The target is adenylate cyclase from a Verrucomicrobiota bacterium.

Target sequence: MNNPARNGREIERKFLVKELPPGLDRFRSYPIAQGYLANEPGGRHVRLRKKGKTASLTFKVGRGNAREEREIQLSAKQFAALWPATVGRRLRKLRHEVPWKDLIIEIDTYRGRNAGLVVAEVEFPSQAAARKFQPPSWFGREVTGEKRYSNVKLARE

Starting minibinder sequence: NKITKKIVKELLEIIEQLAKWLLEEFPDEDGEDIKEVKEILKEVKDGRKNGDVDDPKRKKKAIKLLYKLLDLEIKLD

Co-folded model of the target and the binder:
Amino acid sequence: MNNPARNGREIERKFLVKELPPGLDRFRSYPIAQGYLANEPGGRHVRLRKKGKTASLTFKVGRGNAREEREIQLSAKQFAALWPATVGRRLRKLRHEVPWKDLIIEIDTYRGRNAGLVVAEVEFPSQAAARKFQPPSWFGREVTGEKRYSNVKLARE
Amino acid sequence: NKITKKIVKELLEIIEQLAKWLLEEFPDEDGEDIKEVKEILKEVKDGRKNGDVDDPKRKKKAIKLLYKLLDLEIKLD
């Protein structure tokens, strides 16, 4: 039996976006719908996510810019069966993946009640790489770790 | 209700699959973490057999078992 959960440590920084760069529509993009099953103290949560055609269940634990993450792939049937458990804790966004030097910038354009919000997320291979990152000029204020901009809070309906 | 029963059913299936995988991946482990995985697997199998009580606590309990199992996976990893 293959491991149903994918092991990982997520190190990321998060920024507001002042203006979208020209040519954004040329980069890979996909819709994201996500919802939360429950949240526990200590930054622990389980979410369902549909990313384009792919569905998953993700467990996260930790605070700040680094978290333990485990992702389980879901069939379309499993996603549909679990999705009602997320009522009231959902968000939708469009994600563009923008290569930047040796990194990928994920630009999330939020929809629905979060419309108007655009956030850039950058994942790093190490804390040292995260500290060295020099944001592009079109990034705005860094919001890493601010609860207001956590997807858990943004998902409240 | 029918929606809650379906949610619980799918959660227990996921938990069972993950618990079985952990026991197969760490066959020589005999510590308290593996003992807890075995207890979770037993509880999940019993819960799938003891269906049909429409109890909203069943969904919350299943979610807590999932959290516990994932915490154990992190410890074992």
């Amino acid at each position: 039996m293959n491991n149903p959960a994918r092991n990982g440590r997520e190190i990321e920084r998060k920024f507001l976006v002042k203006e979208l760069p020209p040519g954004l529509d040329r980069f890979r993009s996909y819709p994201i719908a996500q919802g939360y099953l429950a949240n526990e103290p200590g930054g622990r949560h389980v979410r369902l996510r549909k990313k384009g055609k792919t569905a998953s269940l993700t467990f996260k634990v930790g605070r700040g810019n680094a978290r333990e993450e485990r992702e389980i792939q879901l069939s379309a049937k499993q996603f549909a069966a679990l999705w009602p458990a997320t009522v009231g804790r959902r968000l939708r966004k469009l994600r563009h993946e923008v290569p930047w030097k040796d990194l990928i910038i994920e630009i999330d354009t939020y929809r629905g009640r979060n419309a108007g919000l655009v956030v850039a997320e950058v994942e790093f291979p190490s804390q040292a790489a995260a500290r060295k990152f020099q944001p592009p000029s079109w990034f705005g204020r860094e919001v890493t770790g601010e609860k207001r901009y956590s997807n858990v809070k943004l998902a409240r309906e | 209700n029918k929606i809650t029963k379906k949610i619980v059913k799918e959660l227990l299936e996921i938990i069972e699959q993950l618990a079985k995988w952990l026991l197969e991946e760490f066959p020589d482990e005999d510590g308290e973490d593996i003992k807890e995985v075995k207890e979770i697997l037993k509880e999940v199998k019993d819960g799938r057999k003891n269906g049909d009580v429409d109890d909203p606590k069943r969904k919350k309990k299943a979610i807590k078992l999932l959290y516990k199992l994932l915490d154990l996976e992190i410890k074992l990893d």

All structures and binding outcomes described here are computed rather than measured.

The first step is K6E+L70I. Binder K6, in helix 1, has no lasting target contact, while L70, in helix 3, rests on target F59. The predicted effect is neutral, and the starting design is kept. E6 makes no steady contact either, and I70 touches target F59 and R70, so a similar aliphatic side chain seems to serve equally well.

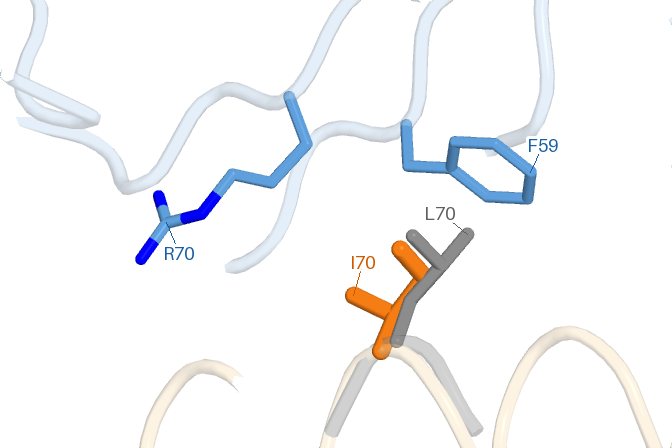
Binder swap L70I beside target F59 and R70, with the old side chain gray, the new one orange and target residues blue. Each close-up shows one of several predicted models, with close polar atoms joined by dashes; only those that persist from model to model count as bonds in the text.

Next comes I14K+I74V. Binder I14, in helix 1, grazes target L57, I72, L74, Q78 and L82, and I74, in helix 3, lies against target F59 and E68. The pair is expected to hurt badly, and no reliable complex emerges. Lysine may put a charge among mostly nonpolar residues, while valine may cover less of F59.

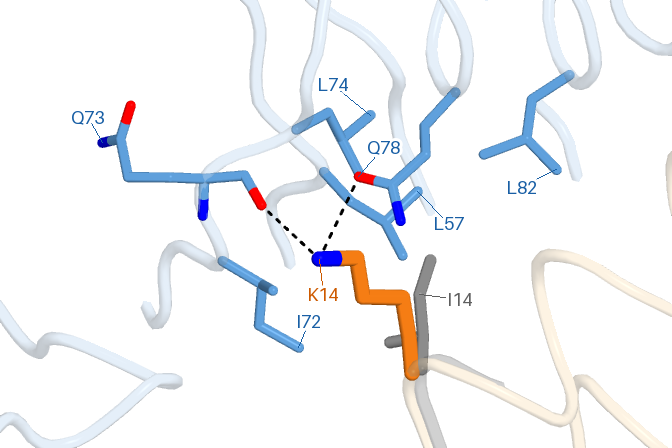
Binder swap I14K with target L57, I72, L74, Q78 and L82.

In E24K+Y67N, binder E24, in helix 1, has no regular partner. Y67, in helix 3, hydrogen-bonds to the backbone of target A38 and V46 and also contacts E40, H45 and F59. The predicted effect is strongly negative, with the binder's placement uncertain. A small, polar asparagine probably cannot replace so broad a ring contact, although E24K may contribute.

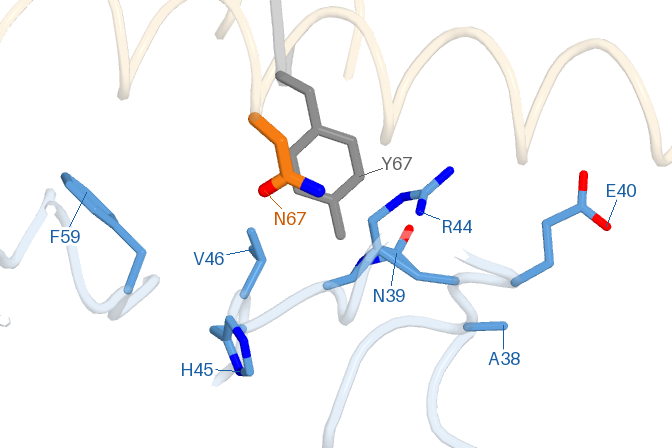
Binder swap Y67N with target A38, E40, R44, H45, V46 and F59.

L11R+D71S changes the helix 1 leucine that touches target L82 and the helix 3 aspartate that forms a salt bridge with target R44. Predicted binding suffers greatly, and the binder has no dependable position. Arginine likely suits the nonpolar contact poorly, and serine cannot supply the charge for the bridge.

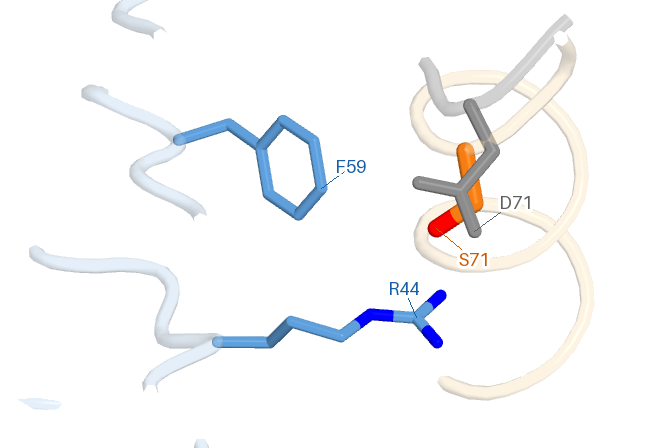
Binder swap D71S, overlaid on the earlier design's pose, with target R44 and F59.

The next step is Q17E+L70F. Binder Q17, in helix 1, brushes target M1 and P4, and L70 sits on target F59. These swaps are expected to help, and the variant becomes the best design so far. F70 spans target L57, F59 and R70, binder Y67 gains contact with target R44, and E17 only skims M1. The larger ring plausibly covers the target's strands better, though neither swap is tried alone.

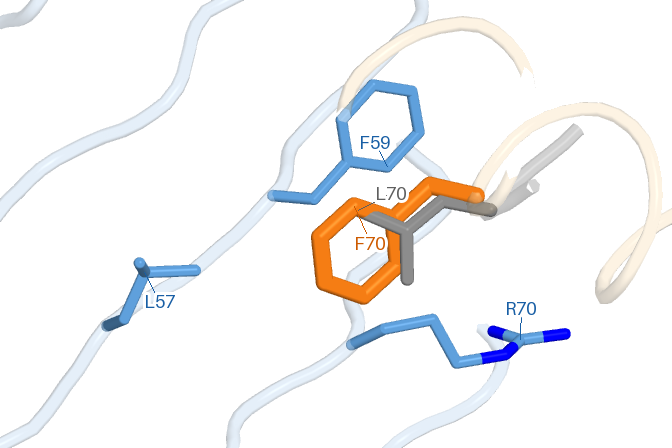
Binder swap L70F with target L57, F59 and R70.

On this new background, E24K+L66R replaces the unpartnered E24 and a helix 3 leucine that lightly touches target L37, V46 and L57. The predicted effect is negative. K24 reaches target M1 and R66 meets target F59, but binder I7 loses target P84, E10 loses its packing against target Q78, and the hydrogen bonds of Y67 rearrange. A long, charged side chain in nonpolar surroundings may shift the binder.

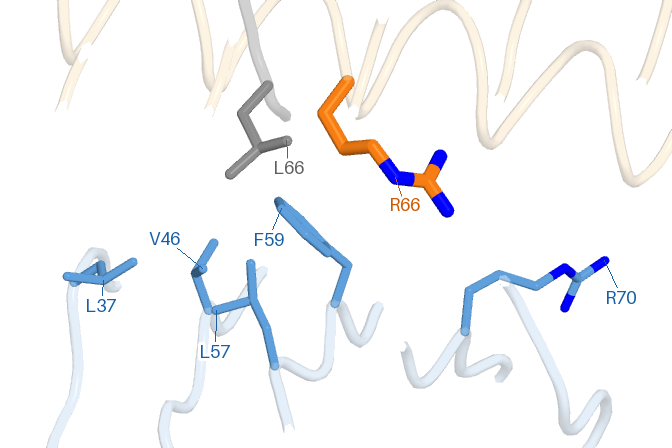
Binder swap L66R with target L37, V46, L57, F59 and R70.

I7V+E10W alters two helix 1 residues facing a target helix. I7 contacts target P84 and A85, while E10 hydrogen-bonds to target Q78 and lies along A81 and L82. This is expected to hurt severely, and the model cannot place the binder with confidence. Valine may fall short of its partners, and tryptophan may be too bulky to replace glutamate.

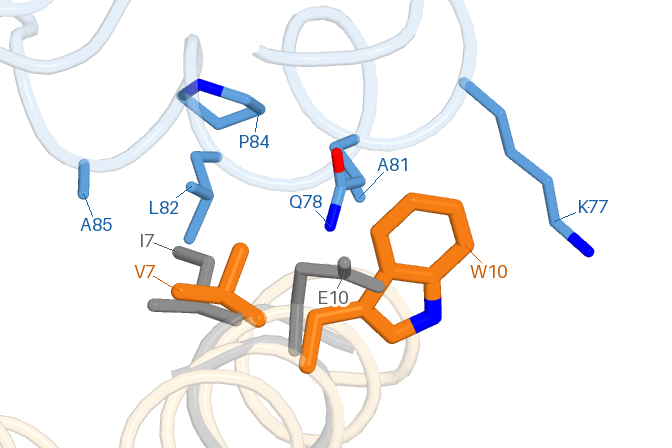
Binder swaps I7V and E10W, overlaid on the earlier design's pose, with target Q78, A81, L82, P84 and A85.

L11M+D71S revisits the binder's contacts with target L82 and R44, respectively. The predicted effect is again strongly negative, with no trustworthy pose. Methionine keeps position 11 nonpolar, so suspicion falls on the removal of the salt bridge, which both variants share. A specific need for leucine remains possible.

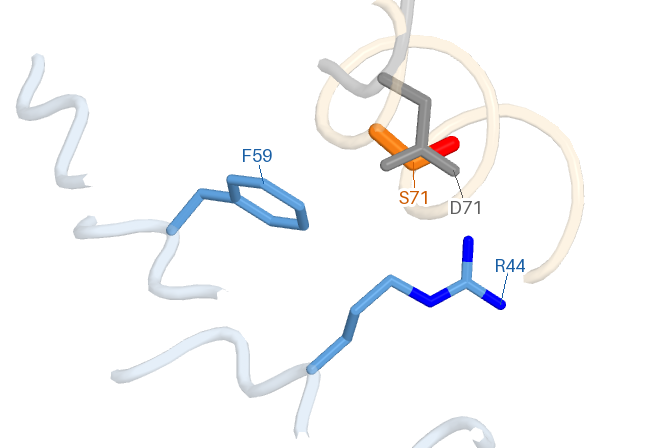
Binder swap D71S, overlaid on the earlier design's pose, with target R44 and F59.

In L66F+F70Q, binder L66 starts at the fringe of target L37, V46 and L57, and F70 covers target L57, F59 and R70. The pair is expected to make little difference and is not carried forward. Q70 retains only F59, while F66 engages target V46, L57 and I72. A ring one helical turn away may compensate for the one removed.

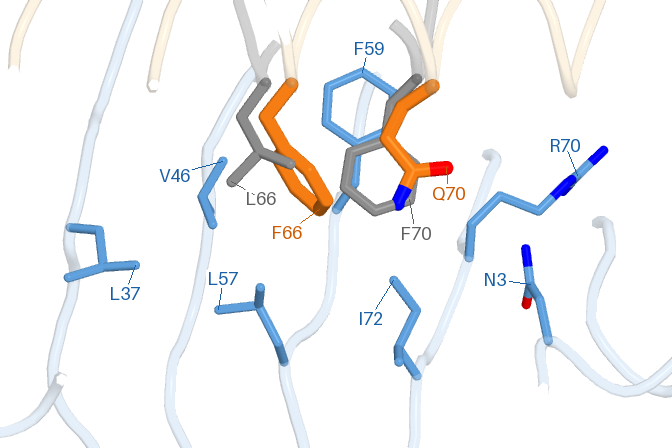
Binder swaps L66F and F70Q with target V46, L57, F59, R70 and I72.

E24M+F70Y changes the free binder E24 and adds a hydroxyl to the ring lying on target L57, F59 and R70. A large negative effect is predicted. M24 just reaches target M1, while Y70 keeps R70 but trades L57 and F59 for V61. Binder I74 also loses F59, and binder D77 loses its salt bridge to target R70. The hydroxyl may fit the nonpolar patch poorly and displace the ring.

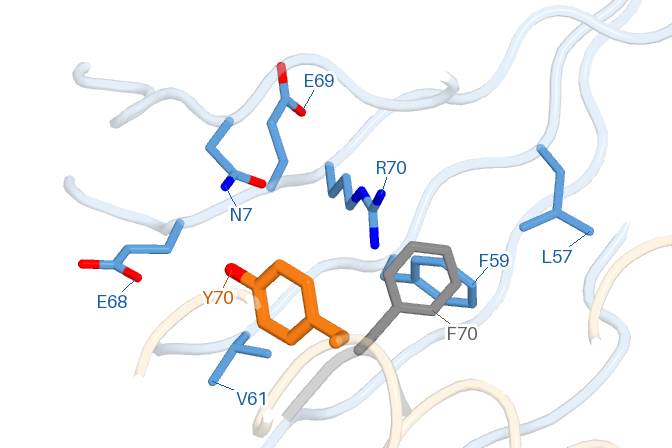
Binder swap F70Y with target L57, F59, V61 and R70.

E17Y+F70E replaces the binder glutamate near target M1 and the same ring on target L57, F59 and R70. These swaps are expected to hurt greatly, and the complex is left poorly defined. A carboxylate is probably costly against leucine and phenylalanine, even with target R70 nearby, but the role of Y17 is unresolved.

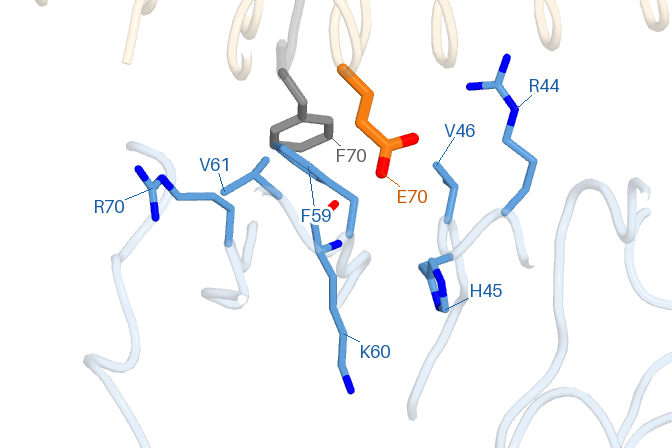
Binder swap F70E with target V46, F59, V61 and R70.

In E24R+E73D, binder E24 has no partner, whereas E73, in helix 3, leans on target R70 and forms a salt bridge with it. The predicted effect is sharply negative, and no convincing binding mode appears. Aspartate keeps the charge but may lack the reach. Alternatively, a positive charge at binder position 24 may be unwelcome, since the variants with lysine there also fare worse.

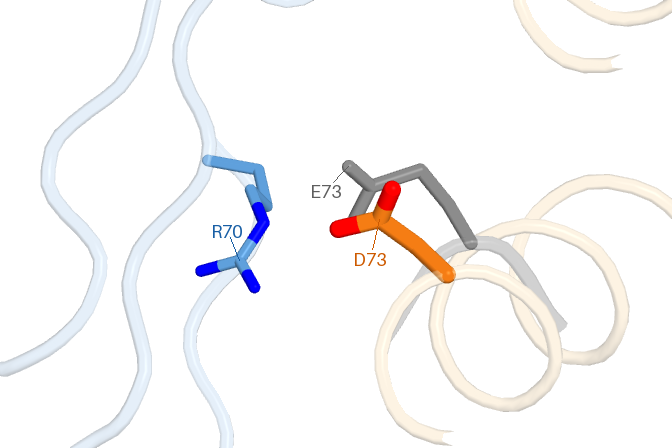
Binder swap E73D, overlaid on the earlier design's pose, with target R70.

I7A+E17Q shrinks the binder side chain on target P84 and A85 and restores glutamine near target M1. The combination is expected to hurt. A7 touches target L82 instead, and Q17 grazes target N2. In helix 3, Y67 loses its hydrogen bonds to target A38 and V46 while gaining one to R44, and F70 leaves target L57. Less bulk in helix 1 may let the whole binder shift.

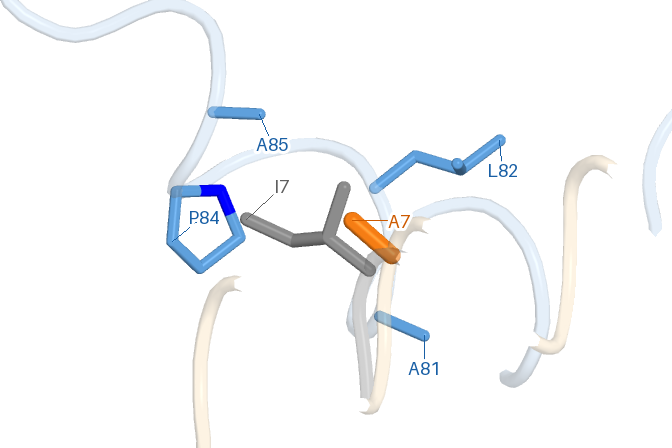
Binder swap I7A with target A81, L82, P84 and A85.

Next is Y67F+D77S. Binder Y67 hydrogen-bonds to the backbone of target A38 and V46 and contacts E40, R44, H45 and F59, while the terminal D77 pairs with target R70. The predicted effect is positive, making this the best design so far. F67 nestles against all these partners of the tyrosine, S77 only brushes R70, and binder I74 gains contact with target E68. The ring apparently matters more than its hydroxyl, though the gain could come from either swap.

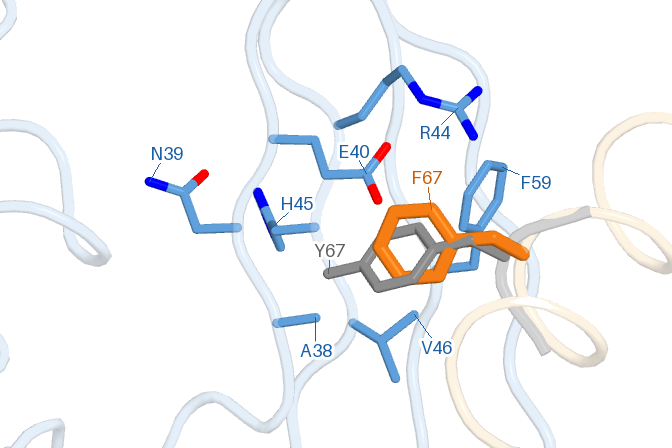
Binder swap Y67F with target A38, E40, R44, H45, V46 and F59.

From there, F70L+E73Q changes the ring now covering target L57, F59, R70 and I72, along with the glutamate bridged to target R70. Here the swaps are expected to hurt. L70 keeps only F59 and R70, and Q73 lightly touches target N3, A5 and R70. Reduced nonpolar coverage and the missing salt bridge probably both matter.

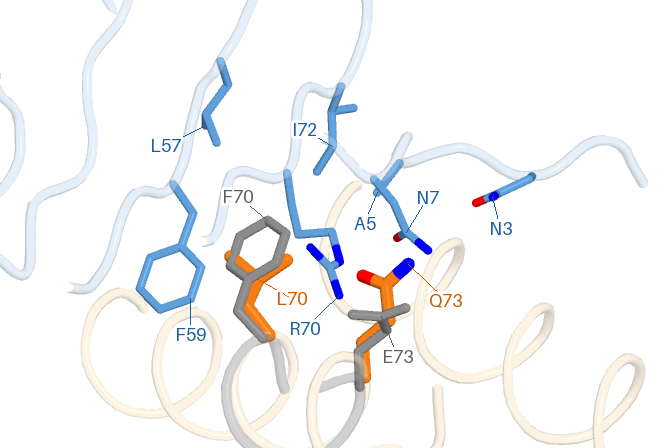
Binder swaps F70L and E73Q with target L57, F59, R70 and I72.

L11H+F67L replaces the binder leucine on target L82 and the ring among target A38, E40, R44, H45, V46 and F59. The effect on predicted binding is large and negative. Yet H11 keeps L82 and adds target L37, and L67 loses only H45. The contacts explain little, though histidine's polarity or the loss of a flat aromatic face could be responsible.

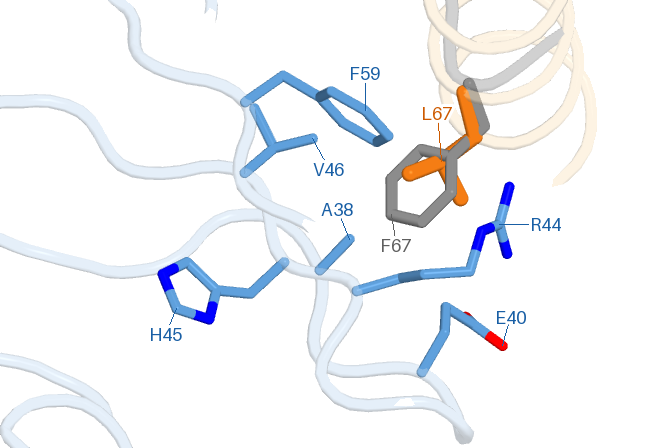
Binder swap F67L with target A38, E40, R44, H45, V46 and F59.

E10D+E17A shortens two binder glutamates, the first lying along target Q78, A81 and L82 and the second against target M1. A marked negative effect is predicted. A17 still touches M1, but D10 retains only L82. This suggests that glutamate's length matters at position 10, although A17 may share the blame.

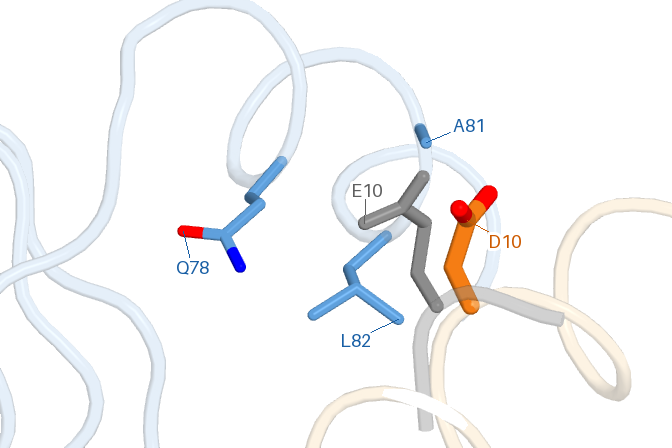
Binder swap E10D with target Q78, A81 and L82.

In E17N+L18M, binder E17 contacts target M1, and its helix 1 neighbor L18 has no steady target contact. The pair is expected to neither help nor hurt, so it is not kept. N17 stays on M1, and M18 just grazes target I72. Position 17 therefore seems not to require a negative charge.

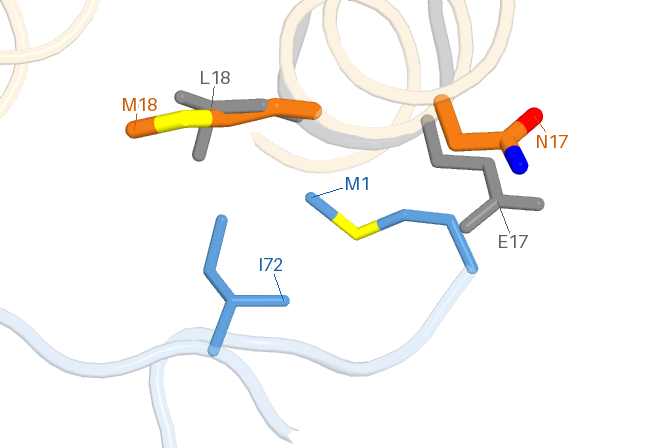
Binder swaps E17N and L18M with target M1 and I72.

L66Y+S77D changes the binder leucine on target L57 and the terminal serine that skims target R70. This step is expected to hurt substantially. Y66 contacts target L57, F59 and I72, and D77 hydrogen-bonds to target N7. However, binder F67 loses target A38 and E40, and binder E10 loses target Q78. A second large ring beside F70 may crowd the interface, though the restored aspartate could also contribute.

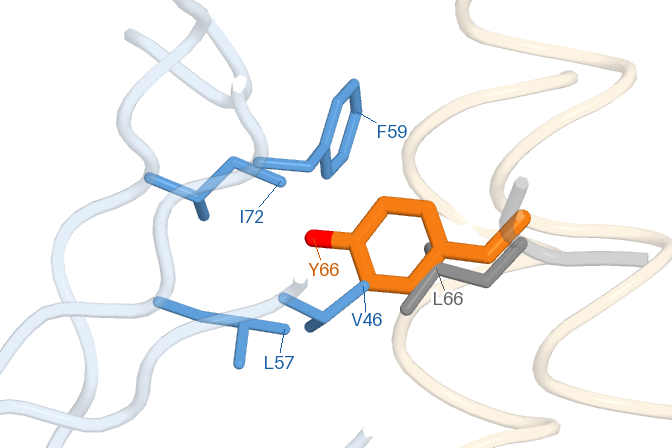
Binder swap L66Y with target V46, L57, F59 and I72.

The best design overall carries Q17E+Y67F+L70F+D77S. It is predicted to bind far better than the starting design, and its interface is modelled with confidence.

Final sequence: NKITKKIVKELLEIIEELAKWLLEEFPDEDGEDIKEVKEILKEVKDGRKNGDVDDPKRKKKAIKLLFKLFDLEIKLS

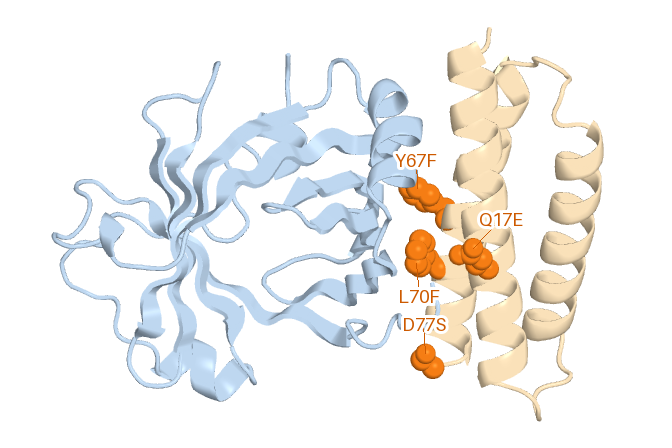
The final complex, with the target pale blue, the binder pale orange and side chains that differ from the start as orange spheres.

Against this target, the predictions favor a nonpolar, aromatic center on binder helix 3. Phenylalanine at position 67 lies among target A38, E40, R44, H45, V46 and F59, and phenylalanine at 70 covers target L57, F59, R70 and I72. Binder L66 and I74 flank these rings, while D71 and E73 supply acidic partners for target R44 and R70. On binder helix 1, the predictions favor full-sized aliphatic side chains at 3, 7 and 11 against target L82, P84 and A85, with the long glutamate at 10 reaching target Q78.

The predictions disfavor charged side chains at binder positions 11, 14, 66 and 70, tyrosine at 66 or 70, and loss of the ring at 67. They also weigh against shortening 7, 10 or 73, or removing the acid at 71. Because every step pairs two swaps, these preferences for individual positions remain inferences.